Interviewer: The target is an acetyltransferase from Alphaproteobacteria.

Target sequence: MSRSGTPVGEDERATPVLRLAVPGDAEAVRALIRLSTDVLLARVLPPEQVAASHLFMALDTQLLADGTYFAVEVDGVLAGCGGWSRRATNFGGDQSEGRNPRLLNPATEPARIRAMYTHPDFTRLGIGRMILKAGEDAARAEGFNTIQLHATMGGMPLYRACGFREIAHETASGVPIVHMMKDL

Starting minibinder: SAEFNFEGEDDIETLFEMIIALLRELEDLEDNGSDEEIAELWEYLEELIERLEELLRERQEEASR

Modelled complex:
Amino acid sequence: MSRSGTPVGEDERATPVLRLAVPGDAEAVRALIRLSTDVLLARVLPPEQVAASHLFMALDTQLLADGTYFAVEVDGVLAGCGGWSRRATNFGGDQSEGRNPRLLNPATEPARIRAMYTHPDFTRLGIGRMILKAGEDAARAEGFNTIQLHATMGGMPLYRACGFREIAHETASGVPIVHMMKDL
Amino acid sequence: SAEFNFEGEDDIETLFEMIIALLRELEDLEDNGSDEEIAELWEYLEELIERLEELLRERQEEASR
């Protein structure tokens, strides 16, 4: 903190900037995914299970090829990523068995929110809200009437503040999840 | 809306994704949430971790056969 008589830092706050992620971003996005997930998982899982997550937590490069994934930068640093999908795939990356490349029918099927990650040093900058808004706007522009996501049971102040409503409390593989949707 | 079906390796991927999402929600709530909200999230997190460990163990046992 400078002792100068000019409070320069207070007047020049970093502003997150959202852009489309492109295929050339894949390596940087993978690094962000790994950093974000390793820091989080290490709080609750032993090292071997954190390492095991790398086999299952992979980037779905179709999102980059489709032009439906976003990168959020702060001062040139990749601070967040995430997006949406017009395809039926619900979860997973390039190697996931449950991939379904079928295009959704915008008139009858909800768009999907996909794969949101935030750099651990860039929390509380509204990055998640920025990505959700961009995905909603893009899905609406493609004719979707609804968009959906899946959340844990603990309640989702971000998602509720962004206008998502709880549709169903379900059990997947014995684990409770909350299916949330928003009208576009 | 359609029901989702989590099967096989997709179940493990889903659990990792849900655990990560819950941890992020917990980070947001640790500064702004009530003690009750935080405790409820930890309870769900423990359930997810137990299920993940079961599935990873089952996969390891299958690979040993």

Designer: All structures and binding effects here are computed, not measured.

Interviewer: Suppose the binder has E to Y at position 9. Does it bind more poorly?

Designer: No, it is predicted to bind about as well, so the baseline stands. E9, in the first helix, lies against target F56 and near the like-charged E97. Y9 holds no lasting contact, and binder F6 loses its own. Relief from repulsion may offset the lost packing.

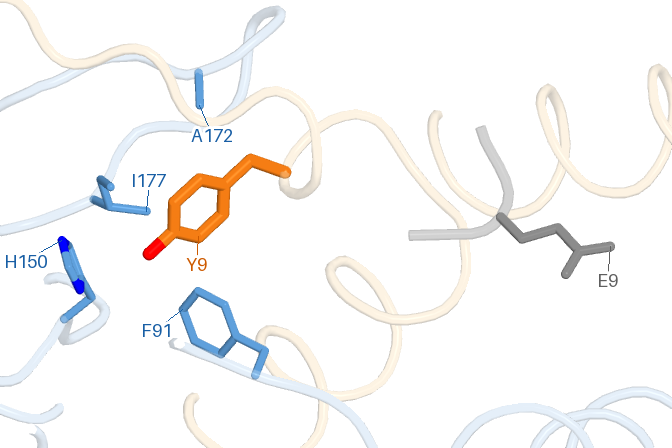
E to Y at position 9 near target F91 and H150, with the old side chain gray, the new orange and target residues blue. The close-ups each come from a single predicted structure, whose polar contacts are dashed; the text counts only contacts that most of the models share.

Interviewer: With F to A at position 6, is binding tightened or loosened?

Designer: Greatly loosened, the prediction suggests. This loop residue rests on target F91 and A172, and the mutant has no reliable pose. The previous mutant loses those contacts harmlessly, so they alone don't explain the drop.

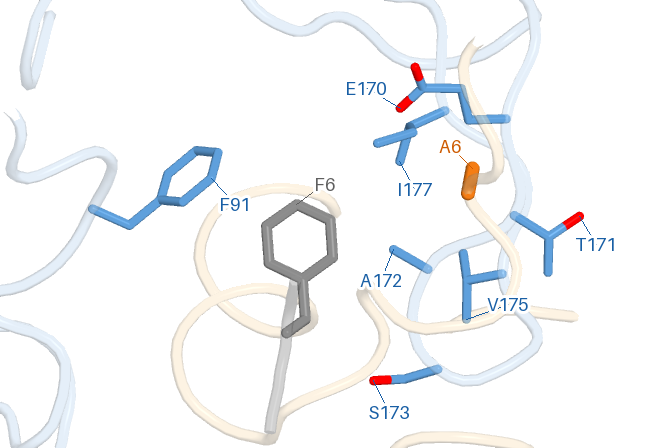
F to A at position 6, with target F91 and A172.

Interviewer: Is M to Q at position 18 favourable or unfavourable?

Designer: Strongly unfavourable, as modelled. M18 nestles against target V175 and I177, and Q leaves the placement uncertain. A polar amide probably suits that greasy patch poorly.

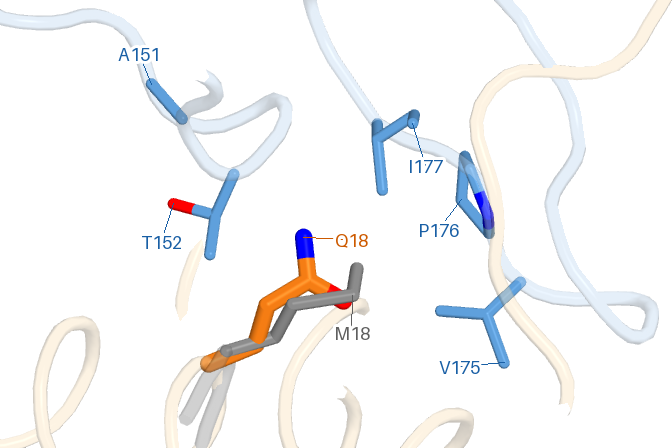
M to Q at position 18, with target V175 and I177.

Interviewer: Suppose we make E to R at position 3 and E to K at position 17. Is the binder poorer?

Designer: No, predicted binding is about the same, and neither replacement is kept. Loop position 3 has no stable contact either way, and K17 touches target M57 as E17 does. Neither charge reversal finds a new partner.

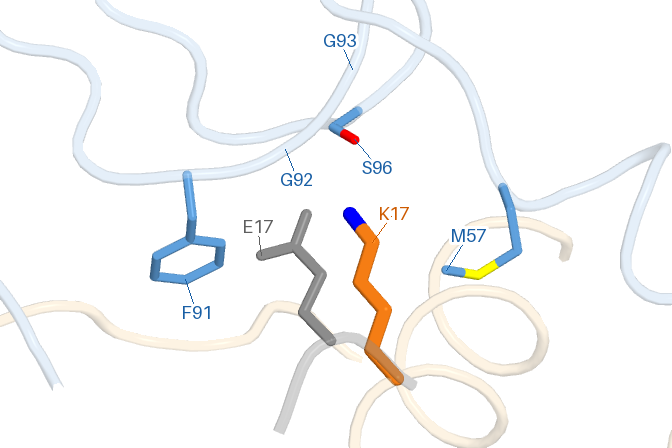
E to K at position 17, with target M57 and F91.

Interviewer: Do W to R at position 42 and L to G at position 45 tighten or loosen binding?

Designer: They loosen it, by the look of the model. In the second helix, W42 leans on target V44 and binder L45 grazes it. Both contacts vanish, along with some from the binder's loop. Glycine may also destabilise the helix, but the effects can't be separated.

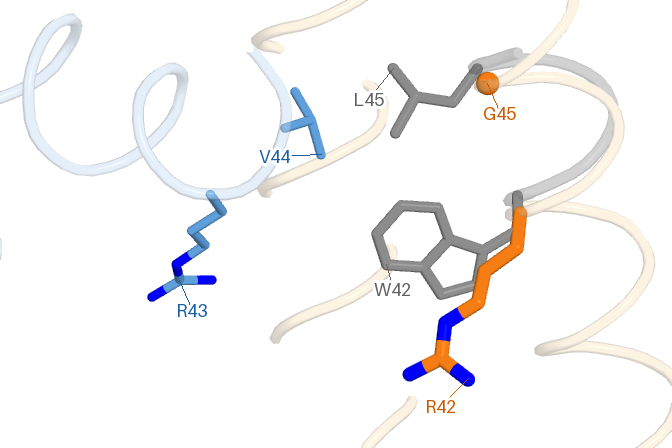
W to R at position 42 and L to G at position 45, with target R43 and V44.

Interviewer: State whether F to D at position 16 is favourable.

Designer: It is predicted to be very unfavourable, with no dependable pose. F16 sits among target L41, S53, F56 and M57. Burying a small charged group in that largely hydrophobic pocket is likely costly.

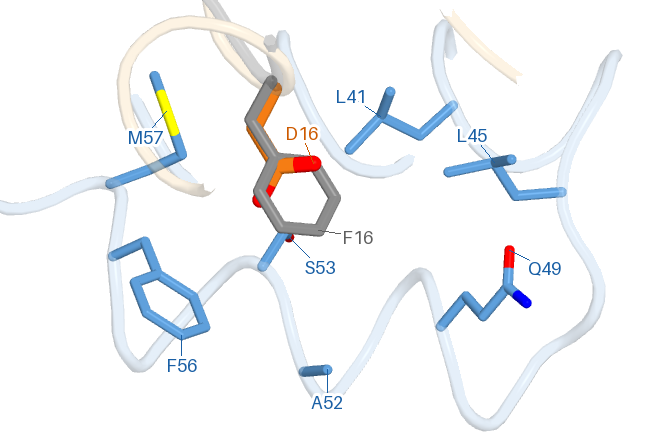
F to D at position 16, with target L41, F56 and M57.

Interviewer: Suppose F to R at position 6 comes with I to F at position 20. Is binding poorer?

Designer: No, it is predicted to be better, and this becomes the baseline. R6 gives up the loop's hold on target F91 and A172. I20 touches target T37, L41 and M57, whereas F20 reaches S36, T37, L40, M57 and Y117. The larger ring plausibly fills that surface better, though neither replacement is isolated.

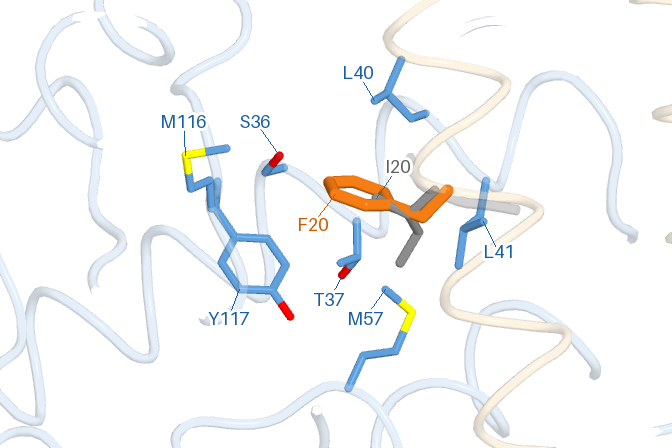
I to F at position 20, with target S36, L40 and Y117.

Interviewer: Take F to L at position 16, I to Q at position 19 and E to D at position 27. Tighter or looser?

Designer: Far looser in the prediction, with no trustworthy pose. In the baseline, F16 fills its pocket, I19 brushes target L41 and V44, and E27 contacts target L40 and R124. I suspect the missing ring, but any could contribute.

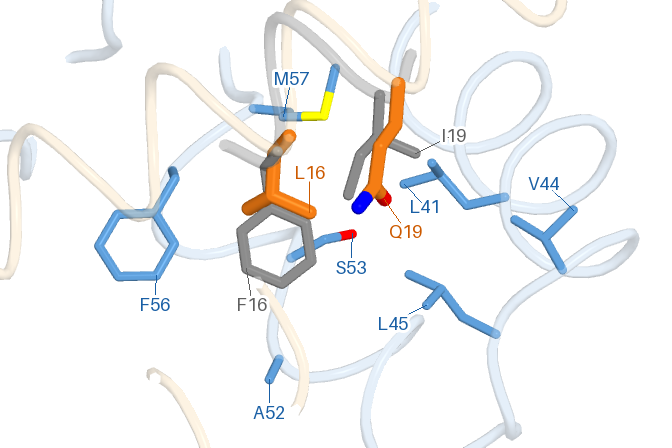
F to L at position 16 and I to Q at position 19, with target L41, V44 and F56.

Interviewer: Is L to N at position 23 favourable or unfavourable?

Designer: Heavily unfavourable, as computed. L23 meets target L40, L41 and V44, and with N no convincing pose emerges. Those hydrocarbon side chains presumably need a sizeable nonpolar partner.

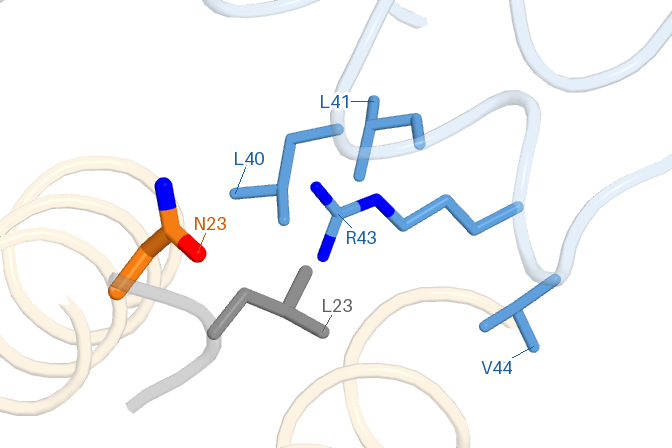
L to N at position 23, with target L40, L41 and V44.

Interviewer: Suppose we combine E to H at position 9, F to Q at position 16 and Y to F at position 44. A poorer binder?

Designer: Yes, much poorer by prediction, and its placement is unresolved. The mutant gives up E9 beside target F56 and E97, the pocket-filling ring of F16, and the hydroxyl of Y44, a residue that hydrogen-bonds to target P176's backbone. Position 16 is again the likeliest cause.

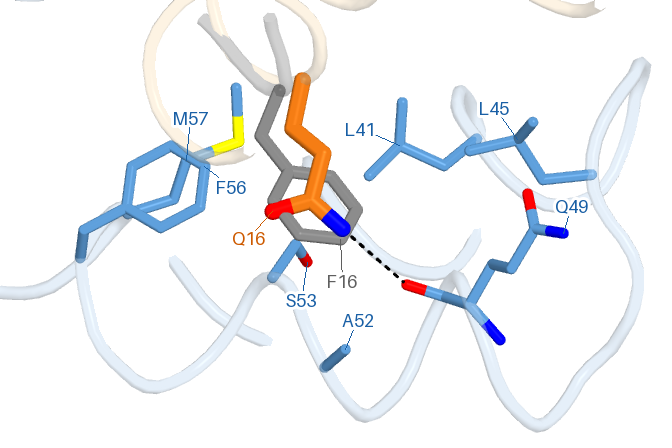
F to Q at position 16, with target L45, F56 and M57.

Interviewer: With E to H at position 17, is binding tightened or loosened?

Designer: Tightened, judging by the model, and the baseline takes it on. E17 now touches only target F91. H17 keeps that contact, adds target M57 and hydrogen-bonds to the backbone of target F56. A ring that both packs and donates a hydrogen bond seems well suited here.

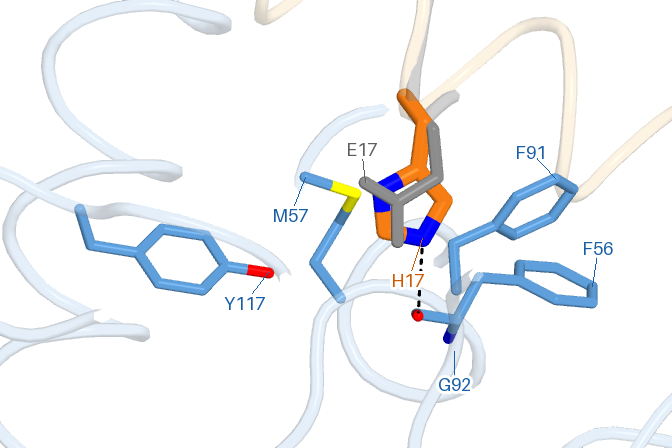
E to H at position 17, with target F56, M57 and F91.

Interviewer: How favourable are D to N at position 11, F to N at position 16 and F to M at position 20?

Designer: Very unfavourable in the model, and the binder shifts. N11 loses the hydrogen bond to target S173, and M20 loses target M57. N16 hydrogen-bonds to target S53 but abandons L45, A52 and F56. New polar bonds apparently don't repay the combined losses.

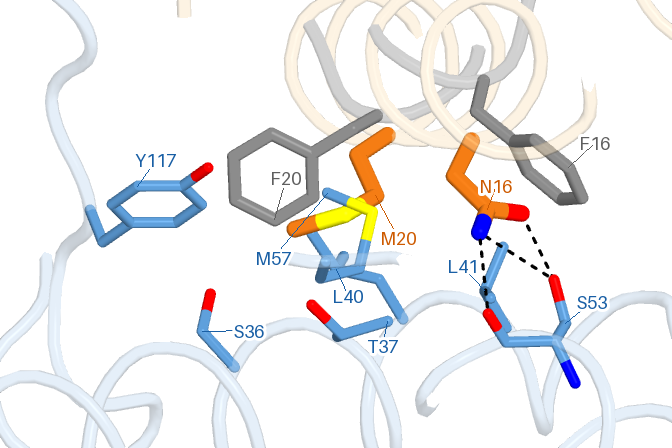
F to M at position 20 and F to N at position 16, with target S53, M57 and Y117.

Interviewer: Suppose we have F to L at position 16, L to A at position 23 and L to F at position 41. Is binding poorer?

Designer: Yes, far poorer, as predicted. L16 no longer reaches target L45 and A52, and A23 retains only target L40. Binder F41 touches target G154 as before. The two smaller side chains probably leave gaps, so being hydrophobic may not suffice.

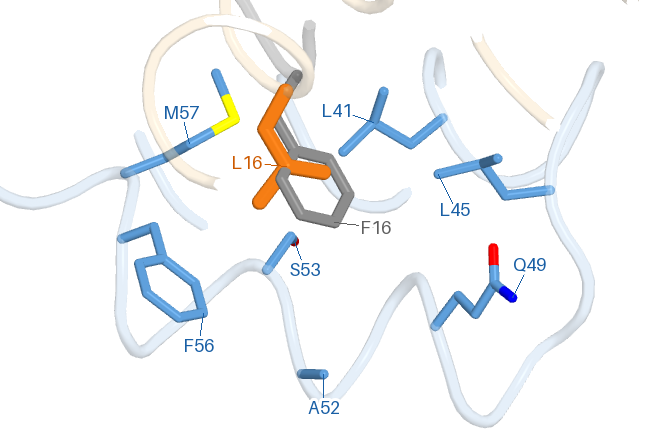
F to L at position 16, with target L45, A52 and F56.

Interviewer: Do E to S at position 9, R to Q at position 24 and E to D at position 27 tighten or loosen binding?

Designer: They appear to tighten it in the model, and all enter the baseline. S9 hydrogen-bonds to target E97, where E9 placed a like charge. Q24 keeps R24's contacts with target L40 and M116 and adds a backbone partner, T118. D27 trades a backbone hydrogen bond with target R124 for a salt bridge to R43, while binder D28 picks up R124. Better polar pairing may explain the gain, but no single replacement can claim it.

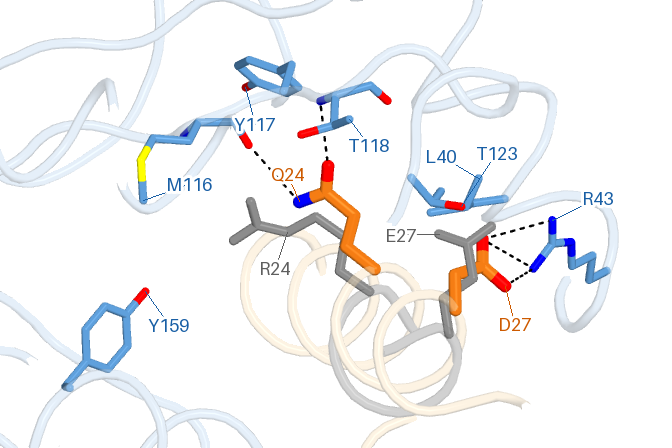
R to Q at position 24 and E to D at position 27, with target R43, M116 and T118.

Interviewer: Are M to K at position 18, E to M at position 25 and L to W at position 48 favourable?

Designer: No, they are computed to be unfavourable, and the baseline stays. K18 keeps target T152 but loses F91 and I177. M25 forfeits hydrogen bonds to target T152 and G155, moving to M156 and P157. W48 leaves target V175 for T152 and M153. The new packing seemingly fails to compensate.

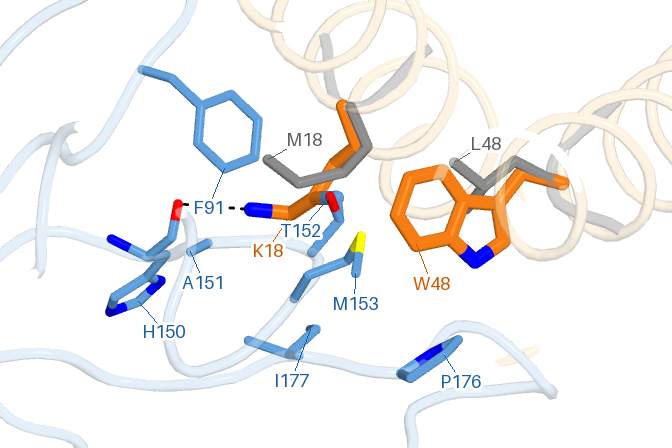
M to K at position 18 and L to W at position 48, with target T152, M153 and I177.

Interviewer: Which design comes out best overall?

Designer: The one carrying R6, S9, H17, F20, Q24 and D27. It is predicted to bind far better than the start, with a confidently modelled interface.

Final sequence: SAEFNREGSDDIETLFHMIFALLQELDDLEDNGSDEEIAELWEYLEELIERLEELLRERQEEASR

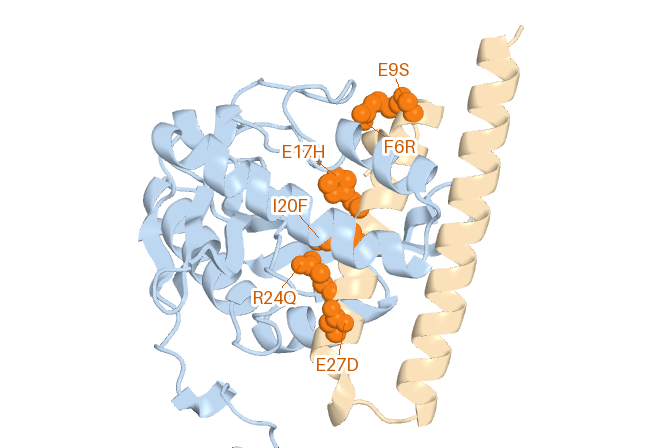
The final complex, target pale blue and binder pale orange, with side chains that differ from the start as orange spheres.

Interviewer: What does this target want from a binder?

Designer: The predictions favour substantial hydrophobic side chains along the first helix: F16 against target F56 and M57, M18 against I177, L23 against L40, L41 and V44, and probably F20 towards Y117. H17 adds packing and a hydrogen bond. Around these, they favour matched polar groups, with S9, Q24 and D27 supported only as a set. They argue against smaller or polar residues at binder positions 16 and 23, polar ones at 18, and replacing W42 and L45 together with R and G in the second helix.